The target is the Big-1 domain of intimin, an adhesion protein of Escherichia coli O157:H7.

Target sequence: ITEIKADKTTAVANGKDAIKYTVKVMKNGQPVNNQSVTFSTNFGMFNGKSQTQATTGNDGRATITLTSSSAGKATVSATVSDGAEVKATEVTFF

The starting design is a 92-residue minibinder: SQNFTEREAREIVRQMRDVTRQSLRDVERELRRRRPSRRRLRRLLNKFSRFYDVAQEYLEEFRRFGLPEVRRFERLLERTLREIRRLVRGYQ

Folding the sequences together gives this model.
Amino acid sequence: ITEIKADKTTAVANGKDAIKYTVKVMKNGQPVNNQSVTFSTNFGMFNGKSQTQATTGNDGRATITLTSSSAGKATVSATVSDGAEVKATEVTFF
Amino acid sequence: SQNFTEREAREIVRQMRDVTRQSLRDVERELRRRRPSRRRLRRLLNKFSRFYDVAQEYLEEFRRFGLPEVRRFERLLERTLREIRRLVRGYQ
């Protein structure tokens, strides 16, 4: 995993306003297609779960969305089966 | 990032103001039901209290801009906390 980015750093804690995370997986300078990426969060939910998976496409990117019904701060991380964990910048729900 | 411009601060304050106002409306709506629930009222108060703590963190960063909108929101936030507490605790 070469990067993980959130599309915004704040959202309303209404269970509907979502923050979109995109991860990019590269190997030997090339995007990795069809790679399962595990996303985890310490706050908020990915469709009701604190951990879920998404698969990279031809561009090596996978995306997931995070919502929360409570105000607080969240750190999302991502990993692949034999890779190091990568953490995104902290975001805030209010 | 945590380095906000004045424009971003105004936008965040506008959003927080809307949440503050909706929180009070939610409490008032519960109290207008035929059988208001103490449990639902407590959940609404707890939810607002968590929001209040987060809002105070933003306000600490935003005060240096000296924006009238920030000061107006600070007053609204404090008045709303007092009113929600009064309504929820007064029902019990």
């Amino acid at each position: 995993i070469t990067e993980i980015k959130a599309d915004k750093t704040t959202a309303v804690a209404n269970g509907k306003d979502a923050i979109k995370y995109t991860v990019k997986v590269m190997k030997n300078g090339q995007p990795v297609n069809n790679q399962s990426v595990t996303f985890s969060t310490n706050f908020g939910m990915f469709n009701g779960k604190s951990q879920t998976q998404a698969t990279t496409g031809n561009d090596g990117r996978a995306t997931i969305t995070l919502t929360s019904s409570s105000a607080g701060k969240a750190t999302v991380s991502a990993t692949v089966s034999d890779g190091a964990e990568v953490k995104a910048t902290e975001v805030t729900f209010f | 990032s945590q380095n906000f411009t004045e424009r971003e601060a105004r936008e965040i304050v506008r959003q927080m103001r809307d949440v503050t106002r909706q929180s009070l409306r939610d409490v008032e709506r519960e109290l207008r039901r035929r059988r208001p629930s103490r449990r639902r009222l407590r959940r609404l108060l707890n939810k607002f209290s968590r929001f209040y703590d987060v809002a105070q963190e933003y306000l600490e960063e935003f005060r240096r801009f000296g924006l009238p909108e920030v000061r107006r929101f600070e007053r609204l936030l404090e008045r709303t906390l007092r009113e929600i507490r009064r309504l929820v605790r007064g029902y019990q």

The site on the target combines loop residues T9, T10, V12, A13, S69, S70, A71, T89, E90 and F94 with strand residues G72, K73, T92 and F93. All structures and binding outcomes here are computed, not measured. Each round mutates the incumbent, the best design so far. Residues below belong to the binder unless marked as the target's.

## Round 1

Is S1→Q/Q15→V/V54→F/Y58→L likely to gain or lose affinity?

Result: It is predicted to lose a great deal. In the incumbent, Q15 on helix 1 rests against target F94, while on helix 2, V54 meets target A71 and Y58 covers target T10 and T92. Loop residue S1 has no lasting contact. The variant cannot be placed reliably on the target, and no single mutation can be blamed.

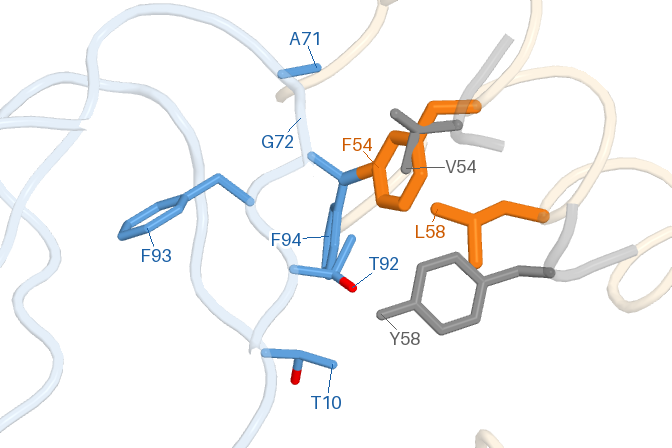
V54→F and Y58→L near target T10, A71, T92 and F94, with old side chains gray, new ones orange and target residues blue. Here and below, any dashes link polar atoms that lie close in one sampled model; the discussion ignores those that don't recur across predictions.

## Round 2

Is E60→G likely to harm binding?

Result: No, it is predicted to be neutral. Neither residue at this helix 2 position engages the target. Elsewhere, Q2 gains a hydrogen bond to target T9 and K47 gains one to the backbone of target S69, without evident benefit. The starting design stays.

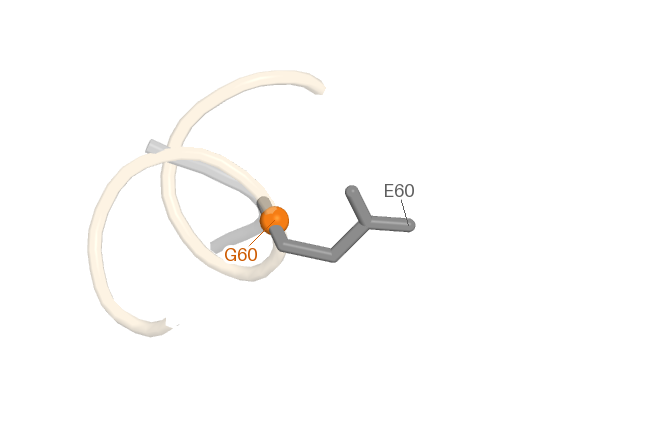
E60→G, with no target residue near enough to draw.

## Round 3

Does Q15→W/F51→I make a better binder than the incumbent?

Result: No, the prediction is a far poorer one. Q15 and F51 lean on target F94 from helices 1 and 2, and the variant has no dependable bound structure. Tryptophan may crowd that spot, or isoleucine may fit less well than a flat ring.

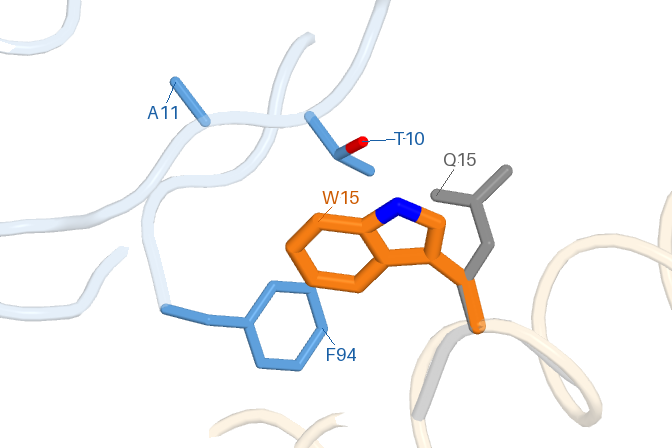
Q15→W near target T10, A11 and F94, with the old binder overlaid on the new pose.

## Round 4

Would S1→Y/E57→Y bind more weakly than the incumbent, or more strongly?

Result: More weakly, by prediction. S1 has no stable partner, but E57 on helix 2 forms a salt bridge with target K73, which uncharged tyrosine cannot do. That loss is a plausible cause, though two residues change and the variant's placement is uncertain.

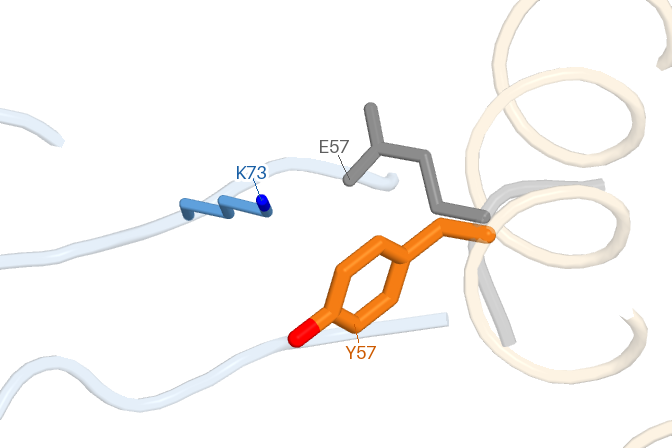
E57→Y beside target K73.

## Round 5

Does K47→T/V54→N at least match the incumbent?

Result: No, predicted binding falls far short. K47 on helix 2 only grazes target A13 and S69, whereas V54 sits against target A71. Polar asparagine may be a poor partner for alanine's methyl group, but there is no trustworthy pose to check this against.

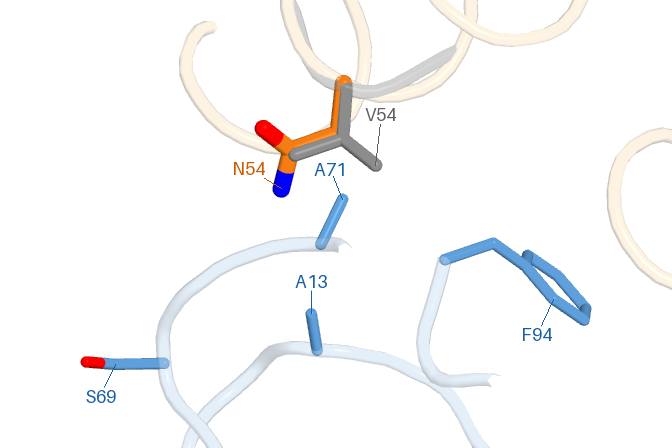
V54→N near target A13, S69, A71 and F94, with the old binder overlaid on the new pose.

## Round 6

Is L59→I worth making?

Result: Probably, yes. A large gain in binding is predicted, and this becomes the incumbent. Neither leucine nor isoleucine at this helix 2 position holds a target contact. Q2 now touches and hydrogen-bonds to target T9, but it did so in round 2 without a gain, so the contacts do not explain the result. Isoleucine branches closer to the backbone and might subtly change how the helices sit.

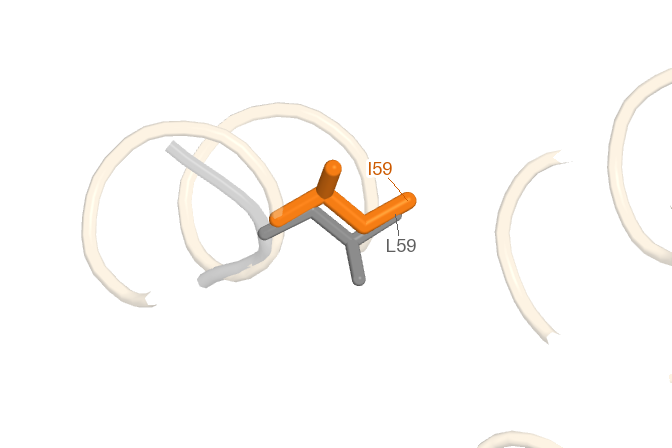
L59→I, with no target residue near enough to draw.

## Round 7

Should we expect R50→T/V54→S/E57→Y/Y58→H to raise or lower affinity?

Result: Expect a steep fall. These mutations rewrite much of helix 2's binding face. In the incumbent, R50 hydrogen-bonds to target S70, V54 nestles against target A71 and F94, and E57 pairs with target K73. Y58 lies on target T10 and T92, hydrogen-bonding to the latter. No convincing complex emerges, perhaps because nonpolar packing and charge pairing are disturbed together.

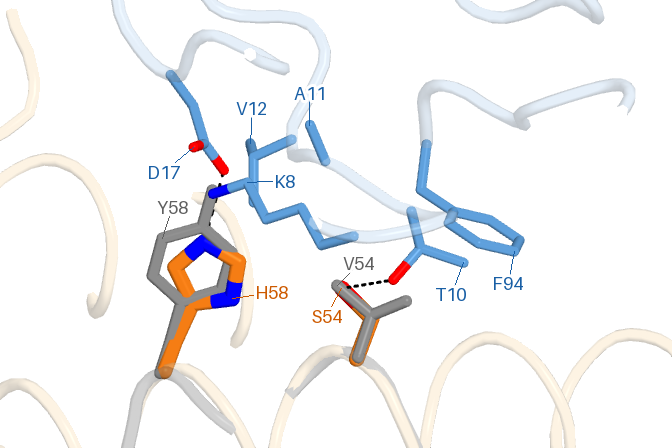
V54→S and Y58→H near target T10, V12 and F94, with the old binder overlaid on the new pose.

## Round 8

Is Q15→A/Y58→L likely to hurt binding?

Result: No, it is predicted to help, and both mutations join L59→I in the incumbent. A15 keeps glutamine's contact with target F94. L58 gives up tyrosine's packing on target T10 and hydrogen bond to target T92, only brushing target T92 and F94. These lighter contacts do not account for a gain, although smaller nonpolar side chains may let the helices settle more comfortably. Y58→L also appeared in round 1, so a losing combination need not rule out its parts.

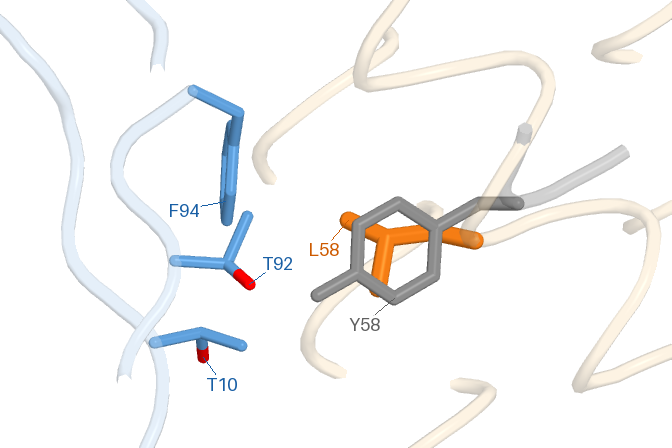
Y58→L beside target T10, T92 and F94.

## Round 9

Is the I12→Y version a better binder than the incumbent?

Result: No, it is modelled as much poorer. I12 on helix 1 presses against target F94. Tyrosine instead contacts target T10 and hydrogen-bonds to it, while F4 loses its own contact there. V19 picks up target V12. The new interactions appear to be a poor trade for hydrophobic packing against the target's phenyl ring.

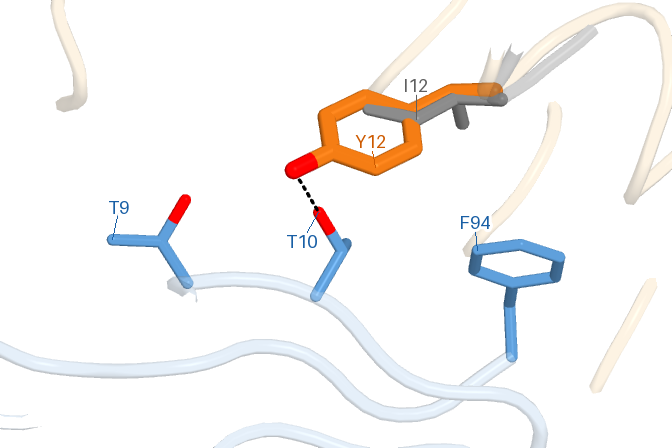
I12→Y beside target T9, T10 and F94.

## Round 10

Would Q2→R/I12→N/F51→I/L58→Q weaken or strengthen binding?

Result: It is predicted to weaken it greatly. N12 swaps isoleucine's contact with target F94 for hydrogen bonds to target T9 and T10, and Q58 hydrogen-bonds to target T92. I51 still meets target F94, while R2 skims target T89 from a previously unengaged loop position.

Elsewhere, F4 leaves target T10, V54 leaves target F94, and E61 takes over from E57 at target K73, coming near the like charge of target E90. As in round 9, extra hydrogen bonds seem unable to repay lost packing, though no one cause is isolated.

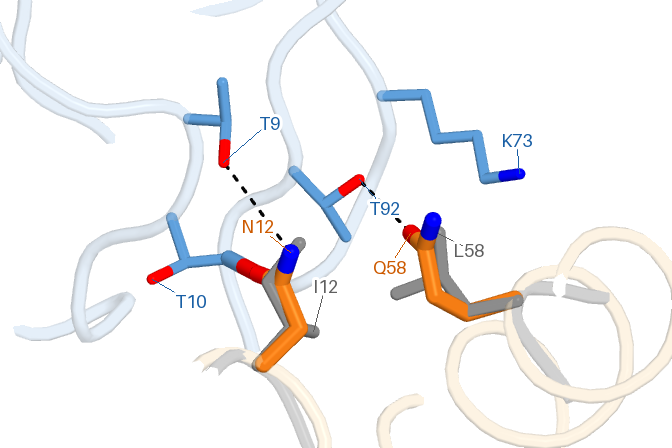
I12→N and L58→Q near target T9, T10, K73 and T92, with the old binder overlaid on the new pose.

## Round 11

Does P36→A/S49→E/F51→L/Q56→R clear the bar set by the incumbent?

Result: No, its computed binding falls short. Loop position 36 and helix 2 positions 49 and 56 have no steady target partners before or after. L51 keeps contact with target F94, but V54 loses it. Gains between V19 and target V12, K47 and target S69, and R50 and target S70 do not rescue the variant. Position 51 may need a ring, though losing the loop's proline could also matter.

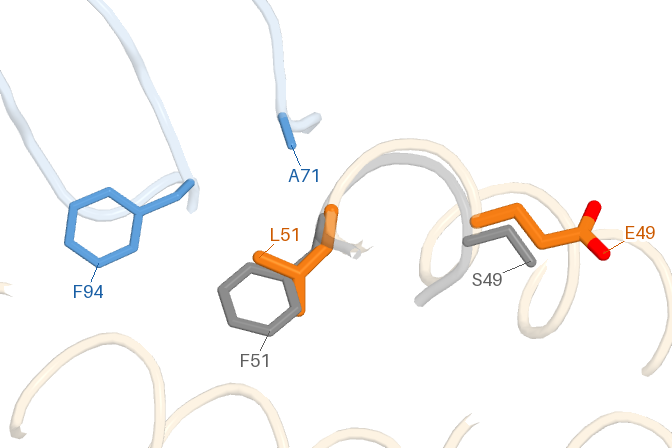
F51→L and S49→E, shown with target A71 and F94.

## Round 12

What about R7→A/S49→E: is it worth it?

Result: Not for binding, where little change is expected, so the incumbent stays. These positions, on helices 1 and 2, form no persistent target contact in either version. Q2 adds a hydrogen bond to target T89. The shift toward negative charge seems tolerated, making S49→E an unlikely sole cause of the previous loss.

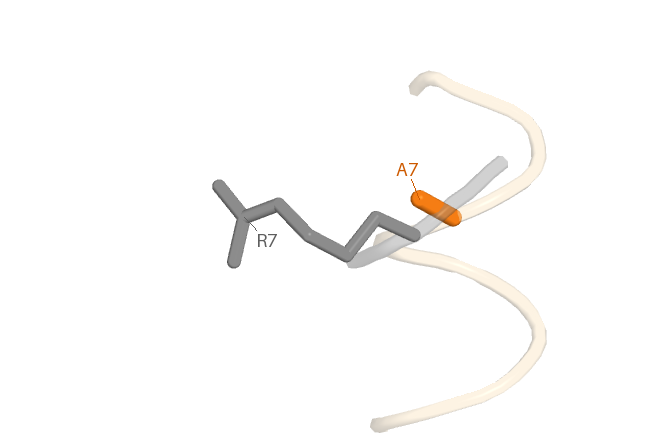
R7→A, with no target residue near enough to draw.

## Round 13

Is A15→Q/S49→L likely to gain or lose affinity?

Result: Likely neither; predicted affinity holds, and the incumbent is kept. The restored glutamine touches target V12 as well as target F94, and position 49 remains out of contact. This hints that round 8 owed more to Y58→L than to Q15→A, although S49→L prevents a clean comparison.

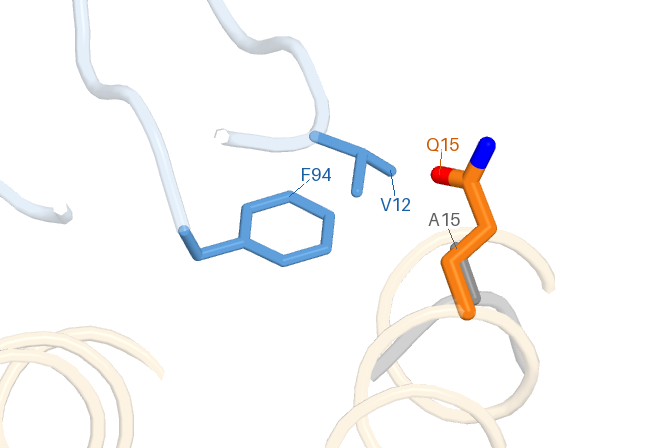
A15→Q beside target V12 and F94.

## Round 14

Is R42→Q/S49→E/F51→Y/E60→G likely to harm binding?

Result: No, a slight benefit is predicted, and it becomes the incumbent. Of these helix 2 positions, only 51 contacts the target, with tyrosine keeping an aromatic ring against target F94. V19 also gains contact with target V12, as it did in some losing variants. The small improvement cannot be assigned to any one mutation.

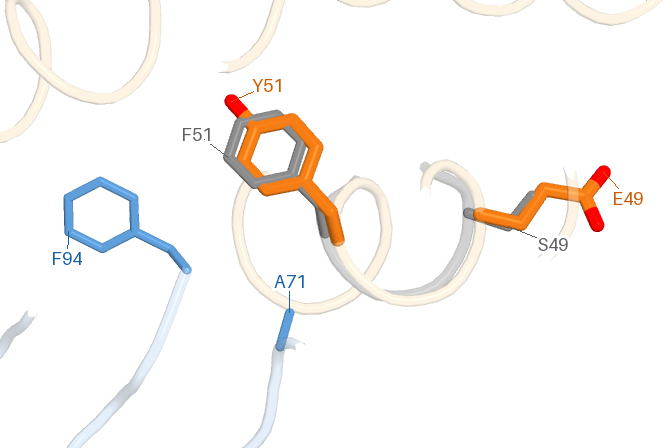
F51→Y and S49→E, shown with target A71 and F94.

## What the predictions favor

The best design is the round 14 variant, carrying Q15→A/R42→Q/S49→E/F51→Y/Y58→L/L59→I/E60→G. It is predicted to bind far better than the start, with a confidently modelled interface.

Final sequence: SQNFTEREAREIVRAMRDVTRQSLRDVERELRRRRPSRRRLQRLLNKFERYYDVAQELIGEFRRFGLPEVRRFERLLERTLREIRRLVRGYQ

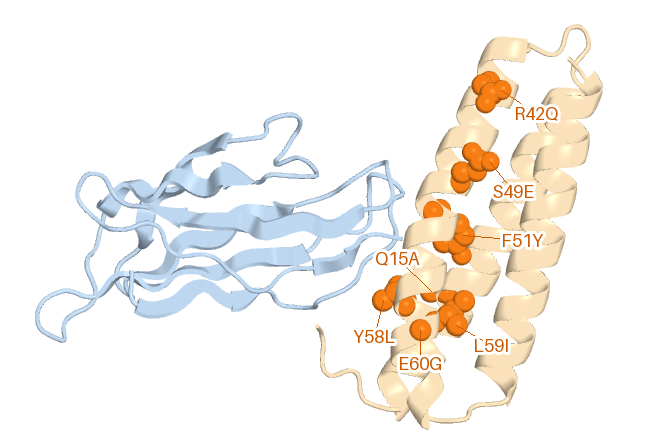
The final complex, with the target pale blue, the binder pale orange and side chains that differ from the start as orange spheres.

The predictions favor a largely hydrophobic cradle around target F94, built from I12, A15, M16 and V19 on helix 1 and Y51, V54 and L58 on helix 2. Around it, E57 pairs with target K73, V54 meets target A71, V19 meets target V12, F4 rests on target T10, and Q2 hydrogen-bonds to target T89 and the backbone of target E90.

The favored side chains are isoleucine at 12, alanine or glutamine at 15, an aromatic ring at 51, valine at 54, a negative charge at 57 and probably leucine at 58. Isoleucine at 59 brings a large predicted gain without a steady target contact, while position 49 accepts varied chemistry.

The predictions argue against trading the packing at 12 for hydrogen bonds. They also disfavor aliphatic residues at 51, polar or bulky ones at 54 and loss of the charge at 57, though these warnings rest on combined mutations and are less certain.